The target was a YopX family protein from Streptococcus equi.

Target sequence: MNKEFRVWDSLCKEMNLVEIINYEDSKIYPFCKEGFKRIMHFDEAVLMQLAYYDDNVVIYDKDILRDSNSGKLGVVVYSYKHCVWKVITQTKDELLFDWLDCDVVGNAYENPELLKGIW

Starting minibinder sequence: NSEKEIEIEFTEPLSEEVLEKLRKFAEENIKIIKSKSGDDIFKYILYKEGKKYTLKFIPIGKDATDKDKESLYDKFKDFLKSLQ

All structures and binding effects were predicted from modelled interfaces, and none was measured.

## Variant 1: I8W and F10L

Introduced into the binder's first strand, I8W and F10L lowered the predicted affinity. Both original residues packed on target F36. L10 kept that contact, but the bulky W8 lay against target R38 instead. Poorer packing around F36 may have been responsible, and the starting design remained the parent sequence.

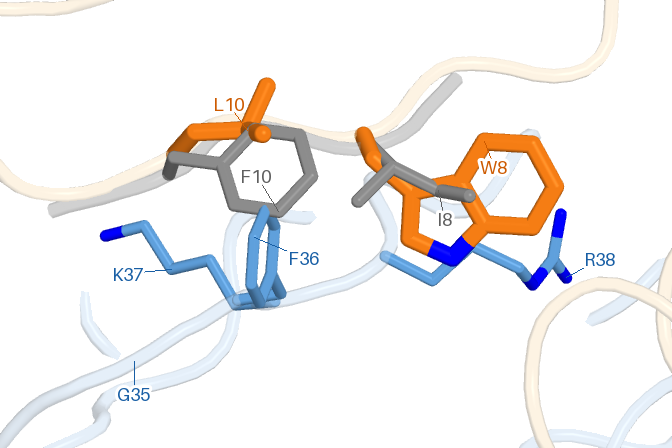
I8W and F10L near target F36 and R38, with old side chains in gray, new ones in orange and target residues in blue. In every panel, a dashed line is a polar contact in that particular model; the text goes by what most predictions agree on, which may be fewer bonds.

## Variant 2: Y44W

The Y44W variant was predicted to bind about as strongly as the parent sequence. Neither ring at this second-strand position made a lasting contact with the target, which probably explained the tolerance. The edit was not kept.

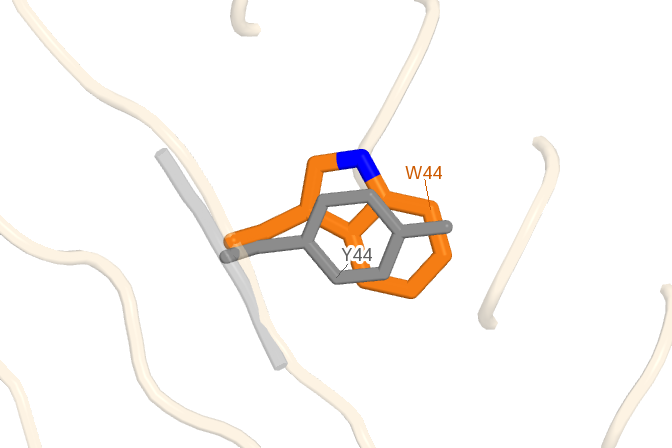
Y44W, with no target residue near enough to be drawn.

## Variant 3: E7D and I8H

Owing to E7D and I8H, the modelled complex weakened greatly. Binder E7 had formed a salt bridge with target K27 and paired its backbone with target I39, while binder I8 rested on target F36. The variant could not be placed reliably. Aspartate's shorter reach and histidine's polarity were both plausible causes.

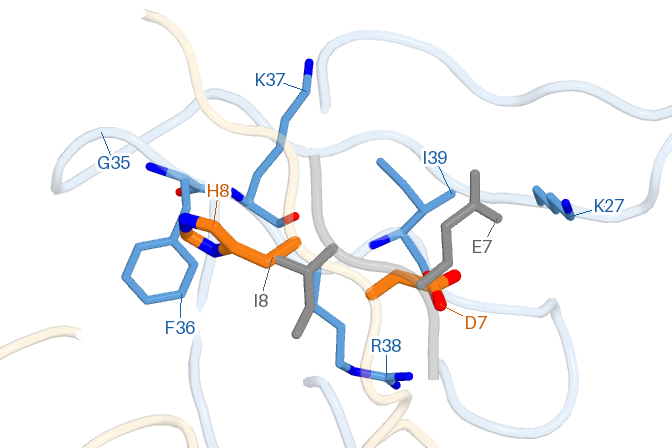
E7D and I8H superimposed on the parent's pose, beside target K27, F36 and I39.

## Variant 4: E7D and I8R

With E7D and I8R, binding was expected to be far weaker than that of the parent sequence. Again no dependable binding mode emerged. Arginine put a charge in place of a hydrophobic contact with target F36, but its effect could not be separated from that of the shortened acid.

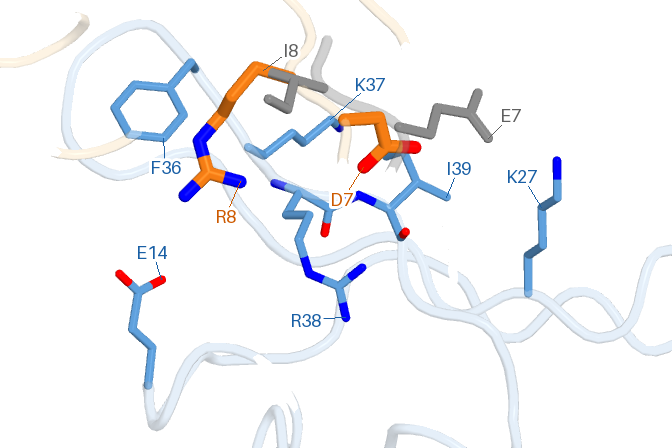
E7D and I8R overlaid on the parent's pose, near target K27, F36 and R38.

## Variant 5: E7W and T11H

The variant carrying E7W and T11H showed weaker predicted binding than the parent sequence. Binder W7 lay against target K27 and I39 but could not form the salt bridge. Binder H11 kept the backbone pairing with target G35 and reached target K37, yet lost threonine's additional hydrogen bond to G35. The added packing apparently did not repay the lost polar interactions.

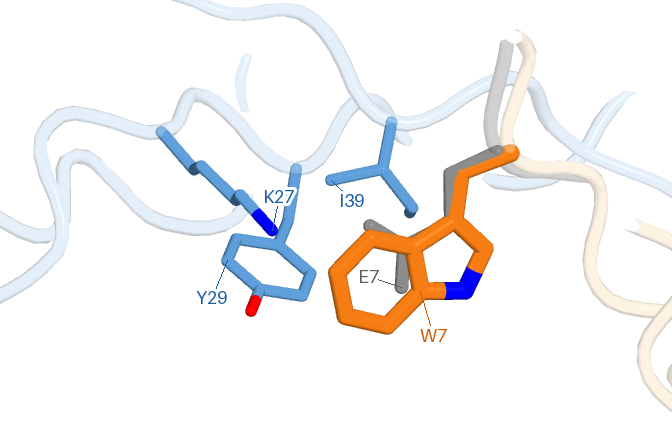
E7W beside target K27, Y29 and I39.

## Variant 6: F10H and Y73I

Introduced together, F10H and Y73I severely compromised the computed affinity. Binder F10 had contacted target F36, and Y73, on the binder's second helix, had contacted target C12 and R38. The variant's placement was uncertain, so disruption of this aromatic packing could only be inferred.

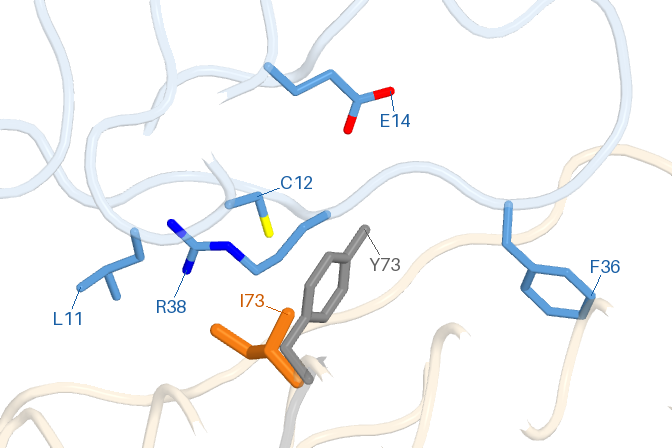
Y73I with target C12, F36 and R38.

## Variant 7: Y73H and K77E

The variant with Y73H and K77E was predicted to bind much less strongly, and it yielded no trustworthy complex. Histidine offered a smaller, more polar ring to target C12 and R38. K77E reversed the charge that had paired with target E14, possibly turning attraction into repulsion.

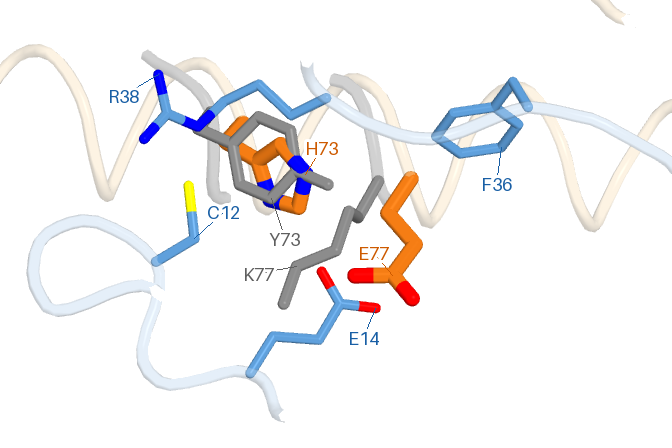
Y73H and K77E near target C12, E14 and R38.

## Variant 8: E7V and K77N

With E7V and K77N, the modelled complex weakened. Binder V7 preserved the backbone pairing and packing with target I39, while binder N77 only grazed target F36. The salt bridges these positions had made to target K27 and E14 were gone, and a new one between binder K69 and target E44 seemingly did not compensate.

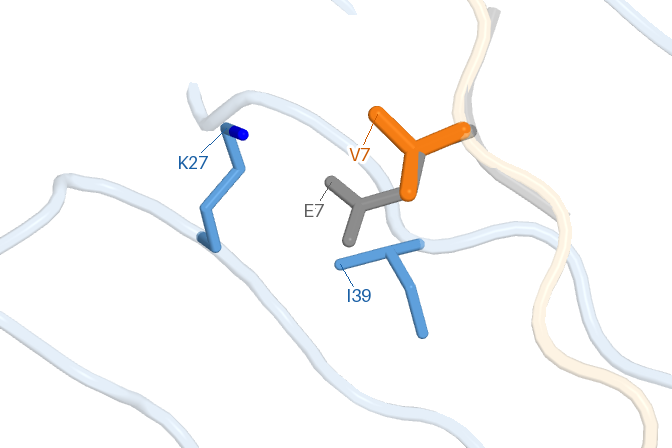
E7V beside target K27 and I39.

## Variant 9: I6D and Y73I

For I6D with Y73I, expected binding fell far below that of the parent sequence. Binder I6 had only brushed target L11 and R38, whereas Y73 had packed against target C12 and R38. The binder now sat differently, and neither new residue held a steady contact. Removing the tyrosine was a likely contributor, although it was not tested alone.

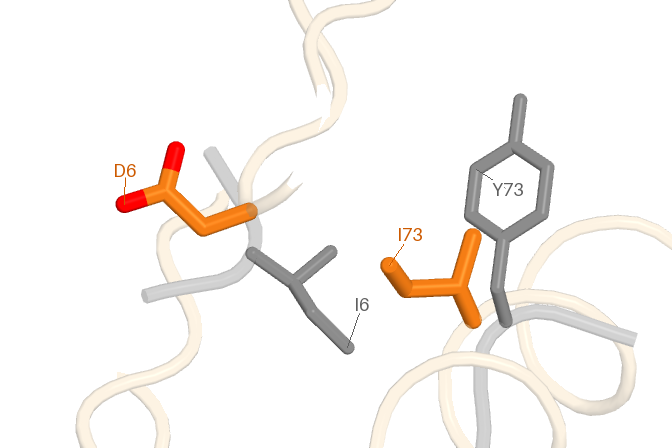
Y73I and I6D, with the old binder superimposed on the new pose and no target residue close enough to draw.

## Variant 10: K69M

The K69M variant showed stronger predicted binding than the parent sequence and replaced it. Both side chains at this second-helix position touched target L11, but uncharged methionine presumably suited the hydrophobic leucine better. Meanwhile, binder E70 shifted from target L11 to K13, and binder E5 lost a salt bridge to target K27, suggesting that this bridge was dispensable.

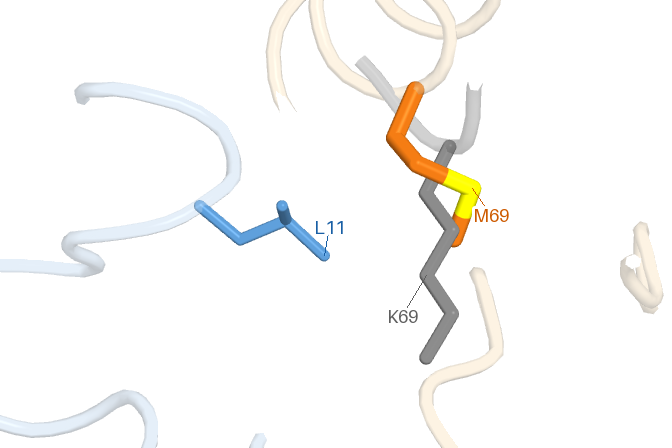
K69M beside target L11.

## Variant 11: E7D and E9R

Introduced into the new parent sequence, E7D and E9R sharply reduced the predicted affinity. The two glutamates had formed salt bridges with target K27 and K37, respectively. No reliable arrangement was found for the variant. Shortening one acid and turning the other into a positive charge facing a lysine could both have contributed.

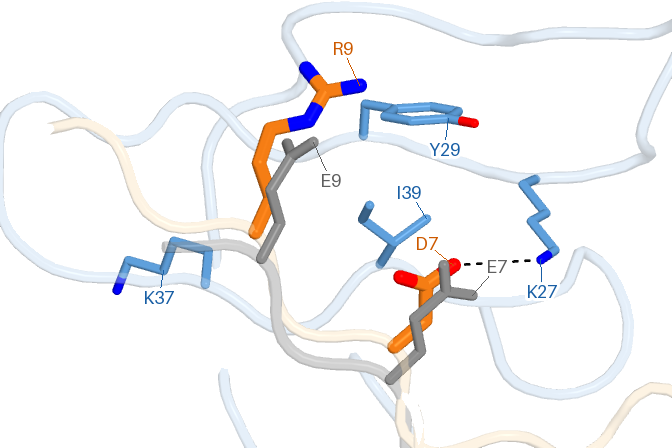
E9R and E7D near target K27, K37 and I39.

## Variant 12: E7Y

The E7Y variant was predicted to bind less strongly. Tyrosine retained the backbone pairing and packing with target I39, but merely leaned on target K27 where glutamate had made a salt bridge. This single edit, in agreement with the tryptophan and valine variants, suggested that the charge pair itself mattered.

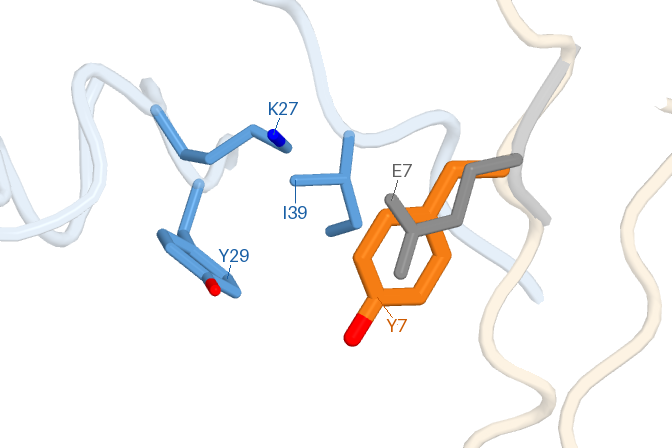
E7Y with target K27, Y29 and I39.

## Variant 13: E70K and Y73N

Owing to E70K and Y73N, the computed complex became far weaker. In the parent sequence, E70 touched target K13, while Y73 packed among target C12, E14, F36 and R38 and hydrogen-bonded to E14. The variant's contacts could not be assigned with confidence. Asparagine was probably too small to fill the tyrosine's place, though an effect of the lysine could not be excluded.

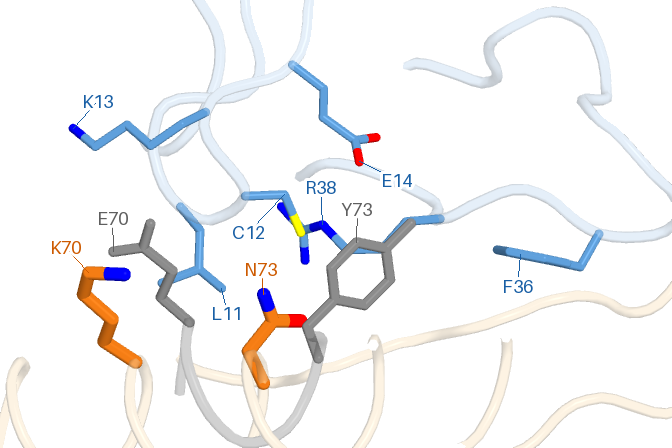
Y73N and E70K among target C12, K13, E14, F36 and R38.

## Variant 14: E5S and K77L

With E5S and K77L, binding was expected to be weaker than that of the parent sequence. Binder S5 preserved a backbone hydrogen bond to target R38. Binder L77 still touched target F36 but gave up the salt bridge to target E14, and binder Y73 lost contact with F36. These losses along the helix seemed the likelier cause.

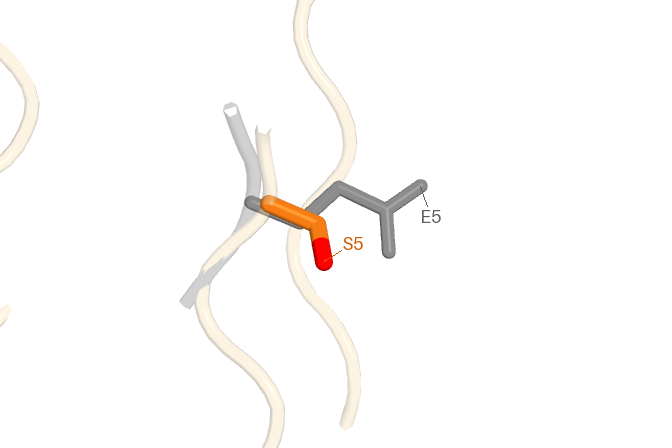
E5S, with no target residue within drawing distance.

## Variant 15: E9Q and E70R

The variant combining E9Q and E70R showed stronger modelled binding and became the parent sequence. Binder Q9 lost the salt bridge to target K37 but kept the backbone pairing with it and the packing on K37 and I39. Binder R70 hydrogen-bonded to the backbone of target L11 and lay along target C12 and K13. Its new contacts may have outweighed repulsion from K13, but neither edit was tested separately.

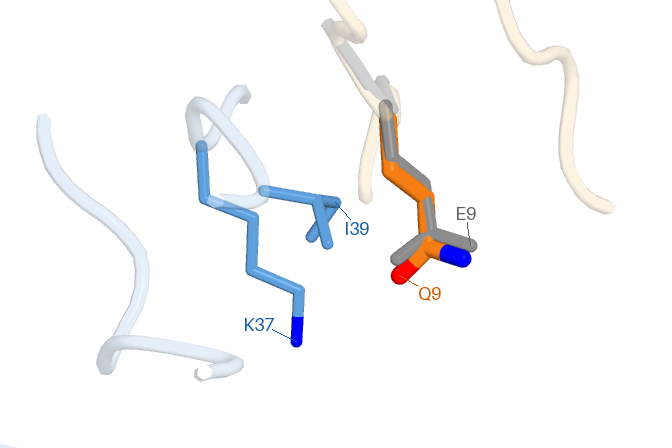
E9Q beside target K37 and I39.

## Variant 16: Q9F and L80K

Introduced into the binder, Q9F and L80K left the predicted affinity about the same and were not retained. Binder F9 extended its packing to target P30 and C32. Binder K80 touched target F36 as leucine had, while binder Y73 lost that contact. Gains and losses may have cancelled, or both edits may have been nearly neutral.

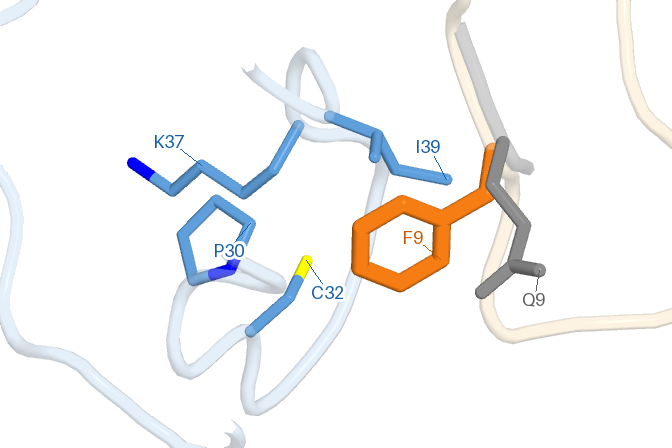
Q9F with target P30, C32, K37 and I39.

## Variant 17: S37K and L80Y

The variant with S37K and L80Y was predicted to bind more strongly than the parent sequence, and both edits were kept. Binder position 37, in a loop, had no persistent target contact before or after. Binder Y80 took over leucine's contact with target F36. An aromatic partner may have suited that ring better, although the contacts alone did not establish which edit helped.

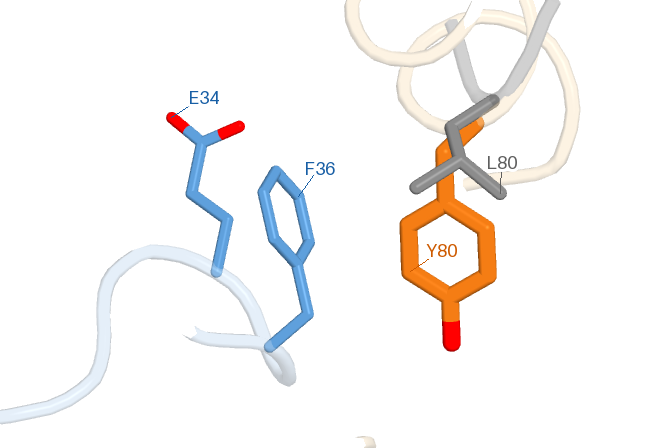
L80Y near target E34 and F36.

## The final design

The best design carried E9Q, S37K, K69M, E70R and L80Y, and its predicted binding was far stronger than that of the starting design.

Final sequence: NSEKEIEIQFTEPLSEEVLEKLRKFAEENIKIIKSKKGDDIFKYILYKEGKKYTLKFIPIGKDATDKDMRSLYDKFKDFYKSLQ

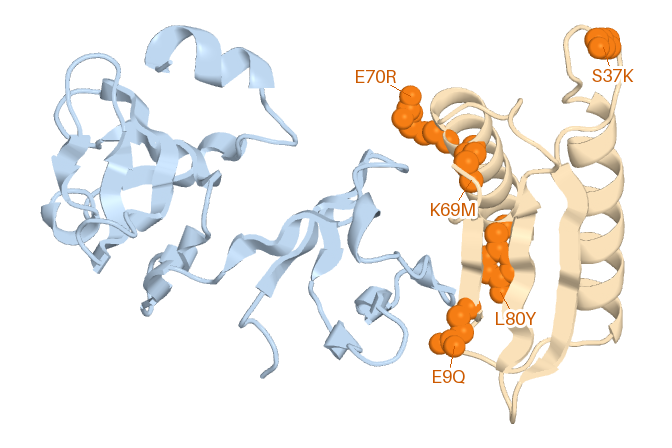
The whole final complex, with the target in pale blue, the binder in pale orange and the side chains changed from the start as orange spheres.

The predictions favored a binder whose E7, Q9 and T11 paired through their backbones with target I39, K37 and G35. Position 7 did best as a glutamate reaching target K27, whereas position 9 accepted neutral glutamine or phenylalanine. Threonine at position 11 supplied a further hydrogen bond.

They also favored hydrophobic and aromatic side chains around target F36, provided by binder I8, F10, Y73, F76 and Y80. On the second helix, the preferred design set methionine 69 against target L11, arginine 70 within reach of that leucine's backbone, and lysine 77 opposite target E14.

The changes to avoid, inferred mostly from paired edits, were shortening or neutralizing binder E7, placing polar residues at positions 8 and 10, reversing the charge at position 9, shrinking Y73 and removing the positive charge of K77.